The surface this nanobody covers is mostly helical, with stretches of loop alongside, and it mixes leucines and aromatic rings with polar and charged side chains. It belongs to a core-binding (CB) domain-containing protein from the Microgenomates group. Every structure and outcome here is a computed prediction, and none comes from an assay.

The target sequence: MFLVLPQHLKSFSLWLTSSGYQPNTIRSYIFDLQFFLKNTNDQLSVESISTFISSNANQNNSLRRLASLSKFCLFAFDQKLTDQNFFLLAKKQSVSTPRFSVSELLSEFSTYLIHQGKSPVTIKNYQSDLRQFIDFCEHQ

The starting nanobody, numbered sequentially rather than by an antibody scheme: QVQLVESGGGLVQVGGSLRLSCVVSGSISSDYNLGWYRQAPGKRREMVADIFIYNFKLYAGSVKGRFTISRDNAKKTSYLQMNNVKPEDTGVYYCRLDYDKSYWGQGTQVTVSS

Predicted structure:
Amino acid sequence: MFLVLPQHLKSFSLWLTSSGYQPNTIRSYIFDLQFFLKNTNDQLSVESISTFISSNANQNNSLRRLASLSKFCLFAFDQKLTDQNFFLLAKKQSVSTPRFSVSELLSEFSTYLIHQGKSPVTIKNYQSDLRQFIDFCEHQ
Amino acid sequence: QVQLVESGGGLVQVGGSLRLSCVVSGSISSDYNLGWYRQAPGKRREMVADIFIYNFKLYAGSVKGRFTISRDNAKKTSYLQMNNVKPEDTGVYYCRLDYDKSYWGQGTQVTVSS
């Protein structure tokens, strides 16, 4: 998680200028970043970016916001403000891990219940209930 | 390692057309942004066009309406179609790829003659 400060936005603007971007484009990127930061209390993280991607990727009028965030995350990694490119990590988690496999979810839930000391019968009943709930949601 | 190879540069007359290509090689996913930049002698490098993941495109004001950026992810290639070229379009054109860091090609010369 990375806290974005006003000096980071100033440095990003200078980095964009040195990369050959025009002032109007830079102002648009900063505006889009400020929108993201307002909604995340100035916190840049894989989780906040993943939510922002999900909210904006299917809306053509919002794709500039994703481009702005992608460019900022590259800047932050390139300038060593972050130790990873958080935008790429959020994309990889979205692609390489389906939200969850039903069988993997049930397995993790079972392991959790065992560690809580639940009986085998109780675990079986909870898994049955969860499976029925998932089936109901998938058929709506 | 990621490598970028530009091609398609050359001499073109004012008002003419030219198409630049940038081939991406290396073992990376298609989750990258591509761009075209140019530098005339004695001037700073400037952005010409970017194409982001999800196909969002951005153009410098000086080329909007004349140039078109596109990409073919299956061929790992970016294209810059340059139409109605002007003398001020003369320069070395560089392909840029943004992924985990920025990668640059070696450049291809475009010369617009009257």

Each step mutates the running best, which at first is this starting design.

Hypothetically, would Y99D with K101G make the nanobody worse at binding or better? Worse, the prediction says. Both sit in CDR3. Like the tyrosine, D99 touches the target's L88 and makes a backbone hydrogen bond to its N85. Position 101 goes from brushing target L74 to brushing L74 and F77, and binder I53 gains contact with target L66. These contacts don't explain the drop.

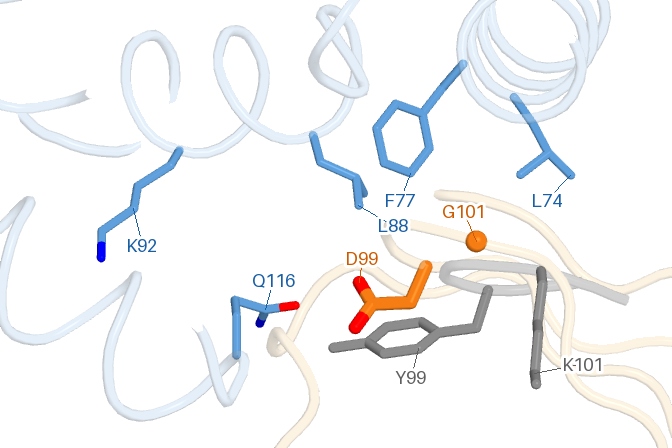
Y99D and K101G near target L74, F77 and L88, with old side chains gray, new ones orange and target residues blue. In every panel, a dashed line is a polar contact in that particular model; the text goes by what most predictions agree on, which may be fewer bonds.

What is the expected affinity change for R96Y? A large decrease. In CDR3, R96 lies close to the target's K71, so removing its positive charge might seem helpful. Yet the tyrosine variant has no reliable docked position, and the arginine's contacts don't reveal why.

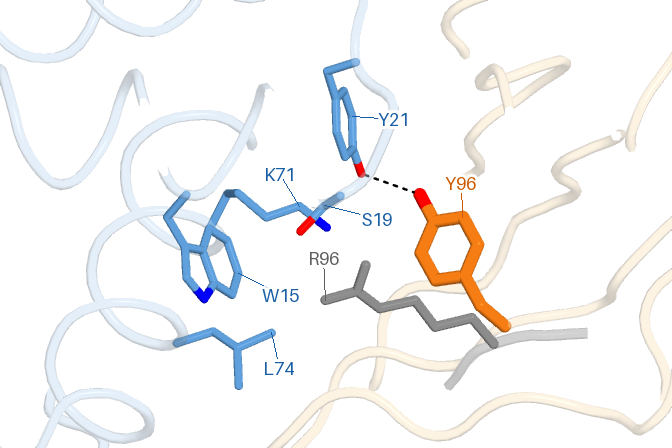
R96Y with target W15, Y21, K71 and L74.

Will Y99M with D100M let the binder engage more strongly? No, less strongly, as modelled. M99 keeps the backbone bond to target N85 but loses L88. M100 settles against both, where the aspartate only grazed L74, F77 and L88. Neither CDR3 mutation can be blamed alone.

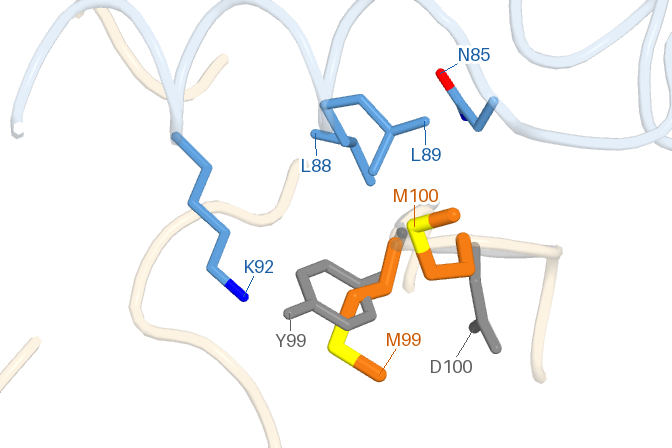
Y99M and D100M with target N85, L88 and L89.

Is predicted binding better after F52L, or not? It's worse. In CDR2, F52 rests on A67 of a target helix, and with leucine the placement of the binder becomes uncertain. A flat ring may cover that small alanine better than a branched chain does.

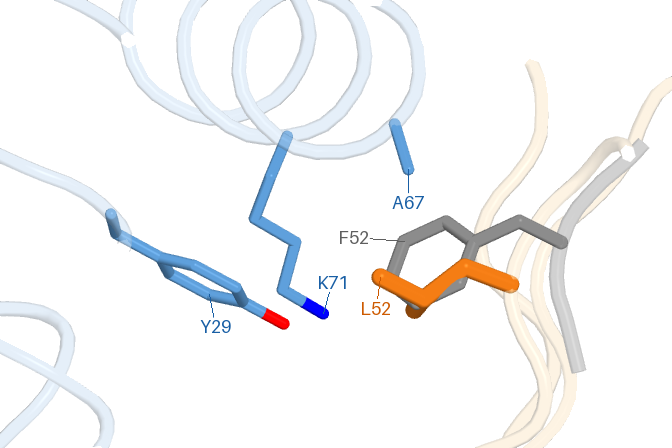
F52L with target Y29, A67 and K71.

Would Y54L, also in CDR2, hurt or help binding in the model? It hurts. The tyrosine spans the target's L63, L66 and K91, while leucine reaches only L63. Binder Y37 picks up target S19, but that apparently cannot replace the ring's broad coverage.

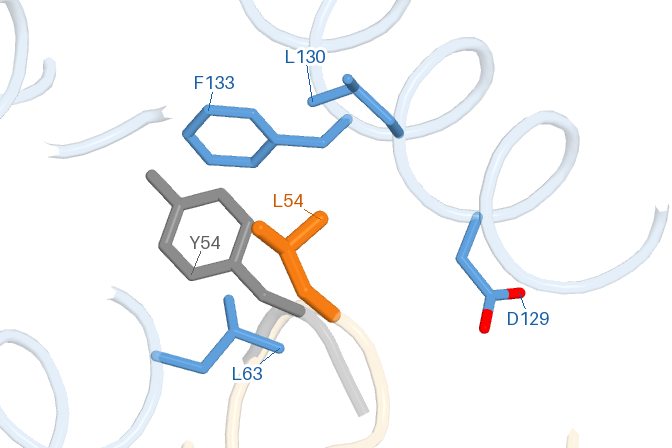
Y54L with target L63, D129, L130 and F133, the old binder laid onto the new pose.

What affinity change is expected from Y99D alone? A decrease. The tyrosine touched target L88 and N85, and this variant yields no dependable pose to compare. Aspartate is thus unfavorable even without K101G, perhaps because its charge sits poorly beside a leucine.

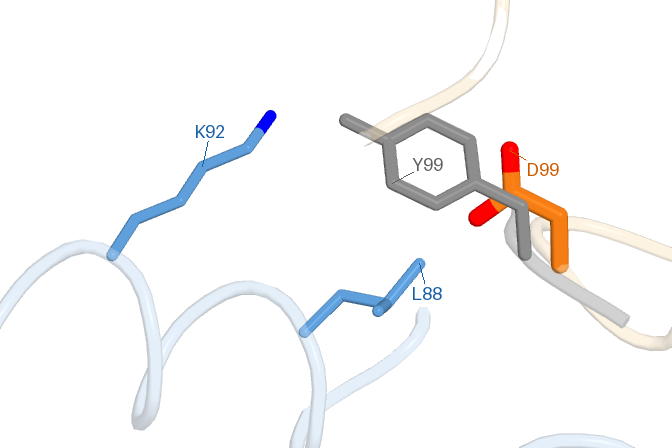
Y99D with target L88 and K92.

Will D31T with N55D strengthen the binder's hold? No, it is predicted to be far weaker, with no settled pose. In CDR1, D31 lies against the target's K91 and forms a salt bridge with it, whereas N55 in CDR2 has no steady partner. Losing the bridge is the likelier cause, though this step cannot separate the two.

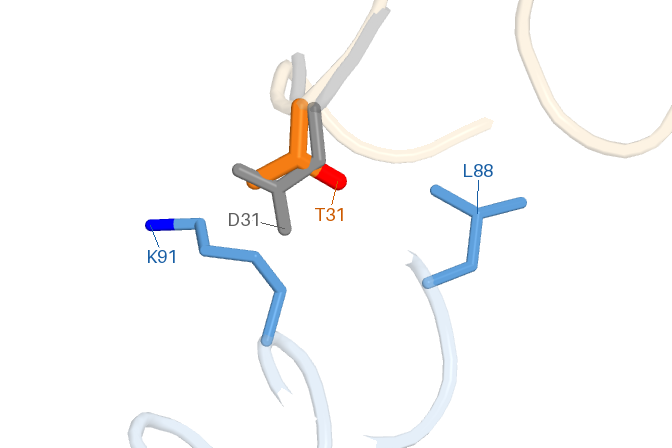
D31T with target L88 and K91, the variant laid onto the earlier pose.

Is computed binding better after D50F, or not? It's far worse, and the binder cannot be placed with confidence. D50 in CDR2 hydrogen-bonds to Y21, a target loop residue also held by the framework's Y37 and M47. Phenylalanine cannot make that bond and may crowd the site.

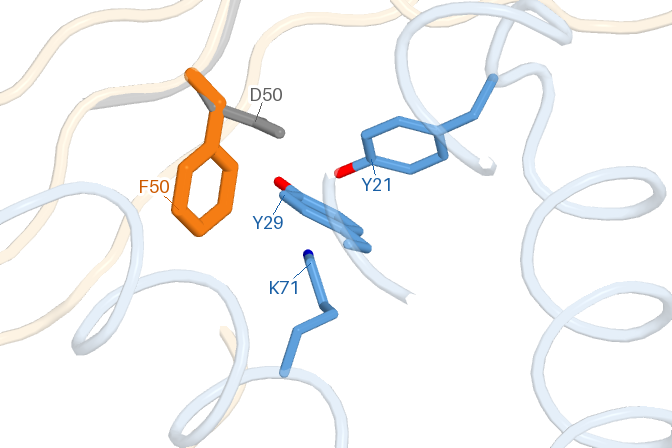
D50F with target Y21, Y29 and K71, the variant laid onto the earlier pose.

Hypothetically, would F52W make binding worse or better? Much worse, by prediction. The phenylalanine's contact with target A67 gives way to an uncertain pose. With both leucine and tryptophan faring badly, this spot seems to need a particular shape and size.

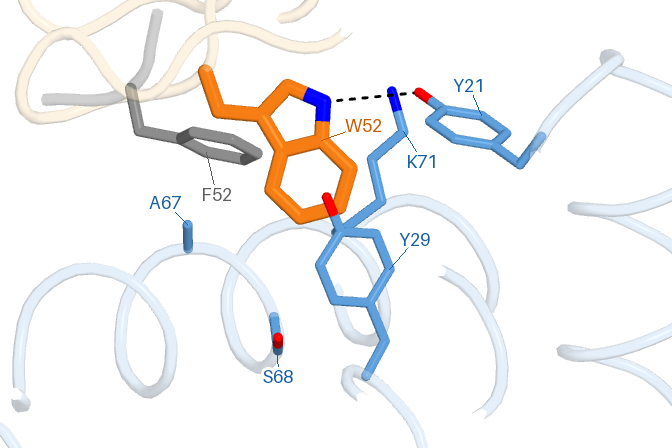
F52W with target Y29, A67, S68 and K71.

What is the expected affinity change for N33S with D100Q? An increase. In CDR1, serine gives up the asparagine's hydrogen bond to target S70 and finds no steady replacement. In CDR3, the longer, neutral Q100 lies against target L88, which the aspartate only skimmed. That may be the gain, but neither mutation is tested alone. Both join the running best.

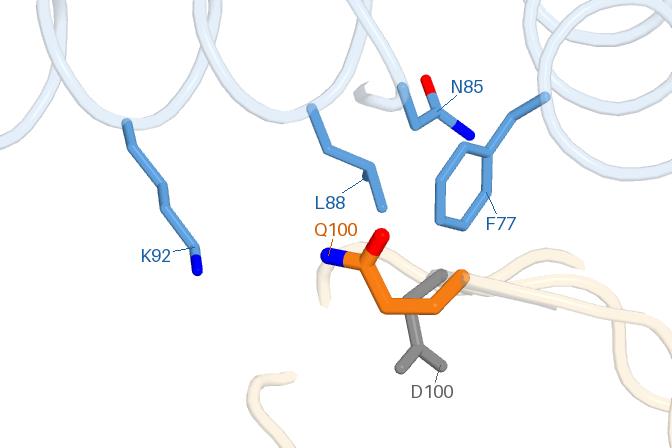
D100Q with target F77, N85 and L88.

Will Y54S let the binder engage more strongly? No, far less strongly, in the prediction. The tyrosine here covers target L63, L66, F87 and K91. Serine keeps L66 and hydrogen-bonds to the backbone of L63, while binder L58 gains target Y21 and Q100 loses L88. As with leucine, a smaller side chain seems to leave too much of this patch bare.

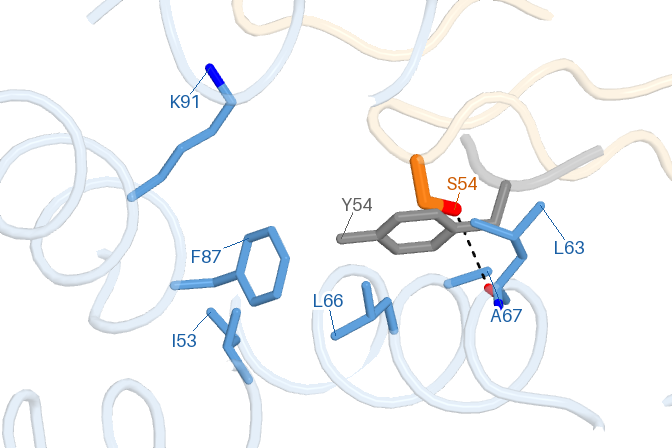
Y54S with target L63, L66, F87 and K91.

Is modelled binding better after D31N, or not? It's worse. Asparagine still hydrogen-bonds to the target's K91, but the salt bridge and close packing are gone. Since the two side chains are nearly the same size, the negative charge is probably what matters.

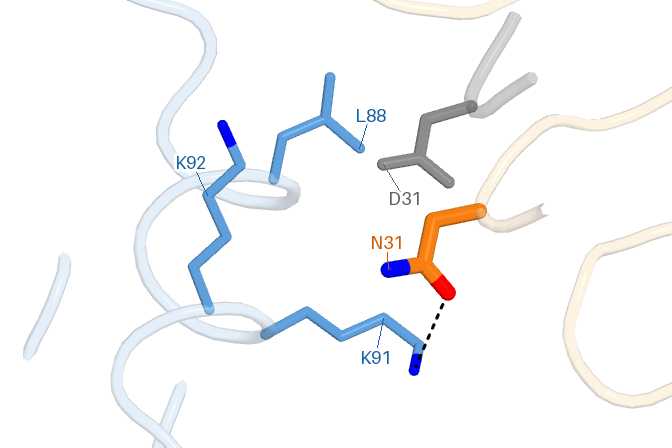
D31N with target L88, K91 and K92.

Would L58R, in CDR2, make predicted binding worse or better? Better. The leucine lies against target Y29. Arginine keeps that contact, adds hydrogen bonds to S28 and S68, and forms a salt bridge with D32. Its long chain and charged tip appear to suit this polar patch enough to outweigh the target's nearby, like-charged R64. L58R is carried forward.

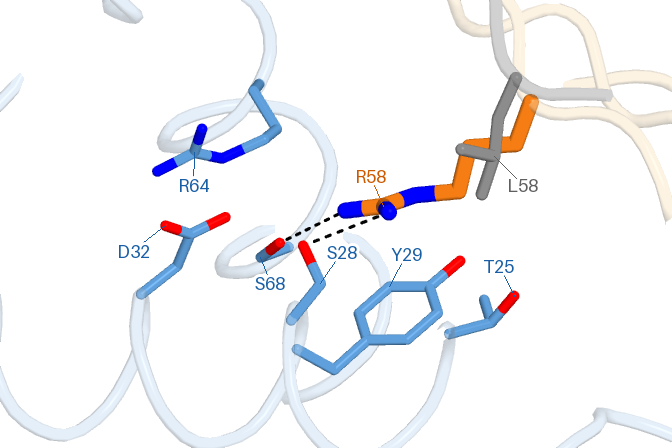
L58R with target S28, Y29, D32, R64 and S68.

What affinity change is expected from N55D by itself? None to speak of. Neither side chain has a steady target contact, and the running best keeps its asparagine. This points toward D31T as the trouble in the earlier pair, although the background has since changed.

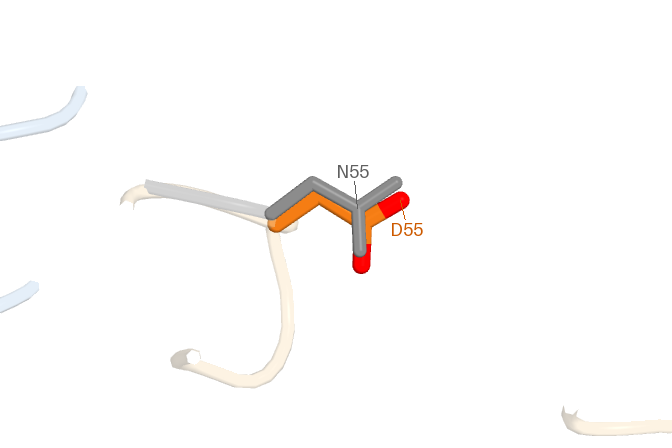
N55D, with no target residue close enough to draw.

Will Y99G let the binder engage more strongly? Yes, according to the model. Glycine gives up the backbone bond to target N85 and the firm contact with L88, and only grazes those two and L74. Meanwhile, binder R96 no longer sits close to target K71. A more flexible CDR3 may ease that repulsion, which would be a benefit of glycine rather than of simply removing tyrosine. Y99G joins the running best.

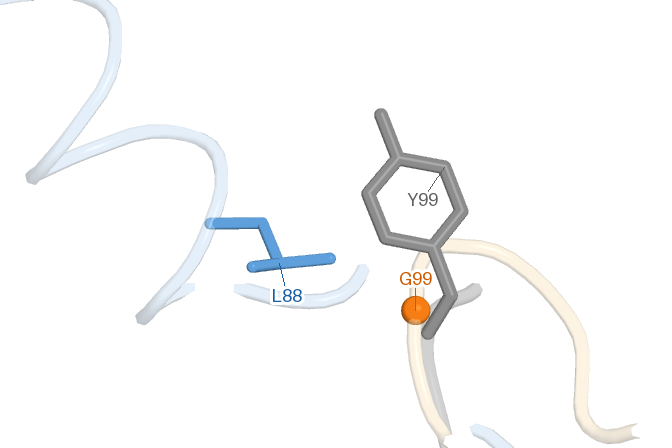
Y99G with target L88.

Is predicted binding better after F56W with Q100E, or not? It's worse. In CDR2, tryptophan touches the same target residues as phenylalanine: L63, R64 and A67. E100 only brushes F77 and L88, where glutamine sat firmly on L88, and binder Y37 loses its packing against target Y21. A charge beside L88 may be unwelcome, but either mutation could be responsible.

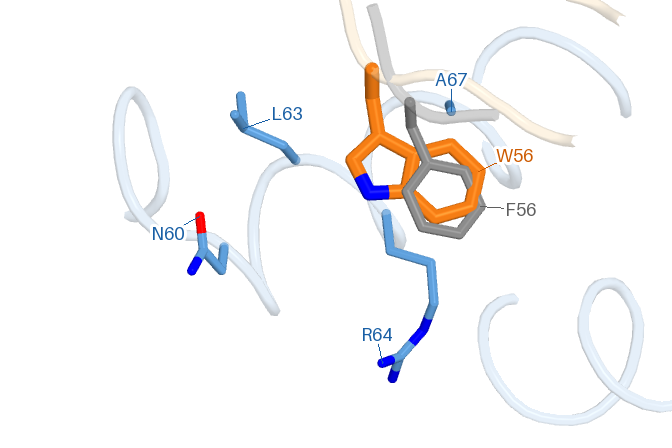
F56W with target L63, R64 and A67.

Hypothetically, would D50I weaken binding or strengthen it? It is predicted to weaken it greatly, leaving no trustworthy pose. Isoleucine is smaller than the phenylalanine tried earlier but equally unable to hydrogen-bond to target Y21. That suggests the position needs polarity, and that bulk alone is not the problem.

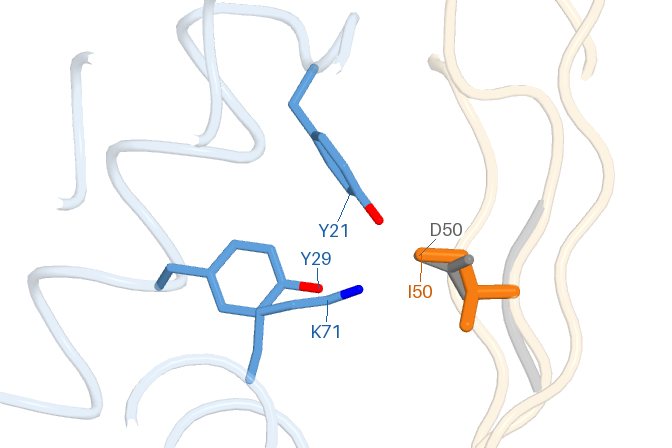
D50I with target Y21, Y29 and K71, the variant laid onto the earlier pose.

What is the expected affinity change for D31L with F52R? A large decrease, again without a clear pose. Leucine cannot form the salt bridge to target K91, and arginine replaces the ring on target A67 with a positive charge. Both positions have proved sensitive on their own, so both may contribute.

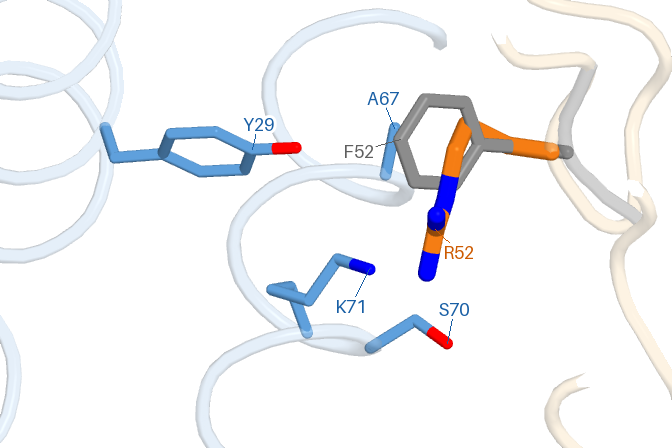
F52R with target Y29, A67, S70 and K71, the variant laid onto the earlier pose.

The best design overall carries N33S, L58R, Y99G and D100Q. It is predicted to bind far better than the start, with a confidently modelled interface.

Its sequence: QVQLVESGGGLVQVGGSLRLSCVVSGSISSDYSLGWYRQAPGKRREMVADIFIYNFKRYAGSVKGRFTISRDNAKKTSYLQMNNVKPEDTGVYYCRLDGQKSYWGQGTQVTVSS

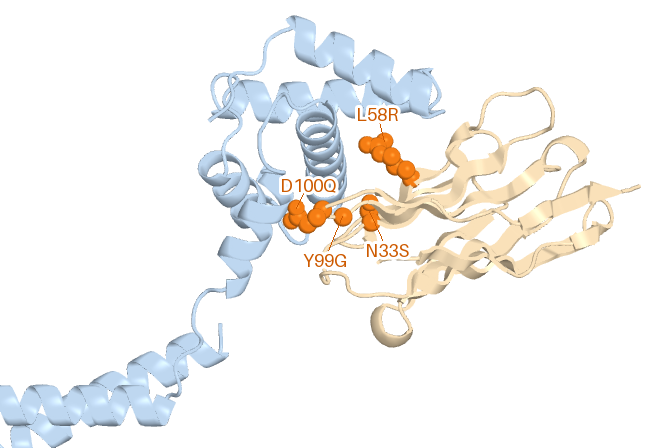
The final complex, with the target pale blue, the binder pale orange and side chains that differ from the start as orange spheres.

For this target, the predictions favor a nonpolar CDR2 core on the helices: phenylalanine at binder position 52 over target A67, and tyrosine at 54 across L63, L66, F87 and K91. Binder I53 and F56 complete that patch. Around it they favor matched polar partners: aspartate at 31 for target K91, aspartate at 50 for target Y21, and arginine at 58 for target S28, D32 and S68. The framework's Y37 and M47 also hold the target's G20–Y21 loop, and binder D98 pairs with target K71, though these three are never varied.

In CDR3, the predictions favor keeping R96 over tyrosine, with glycine at 99 and, less certainly, a neutral glutamine at 100 against target L88. They argue against neutralizing D31, making position 50 hydrophobic, resizing F52, shrinking Y54 or placing aspartate at 99.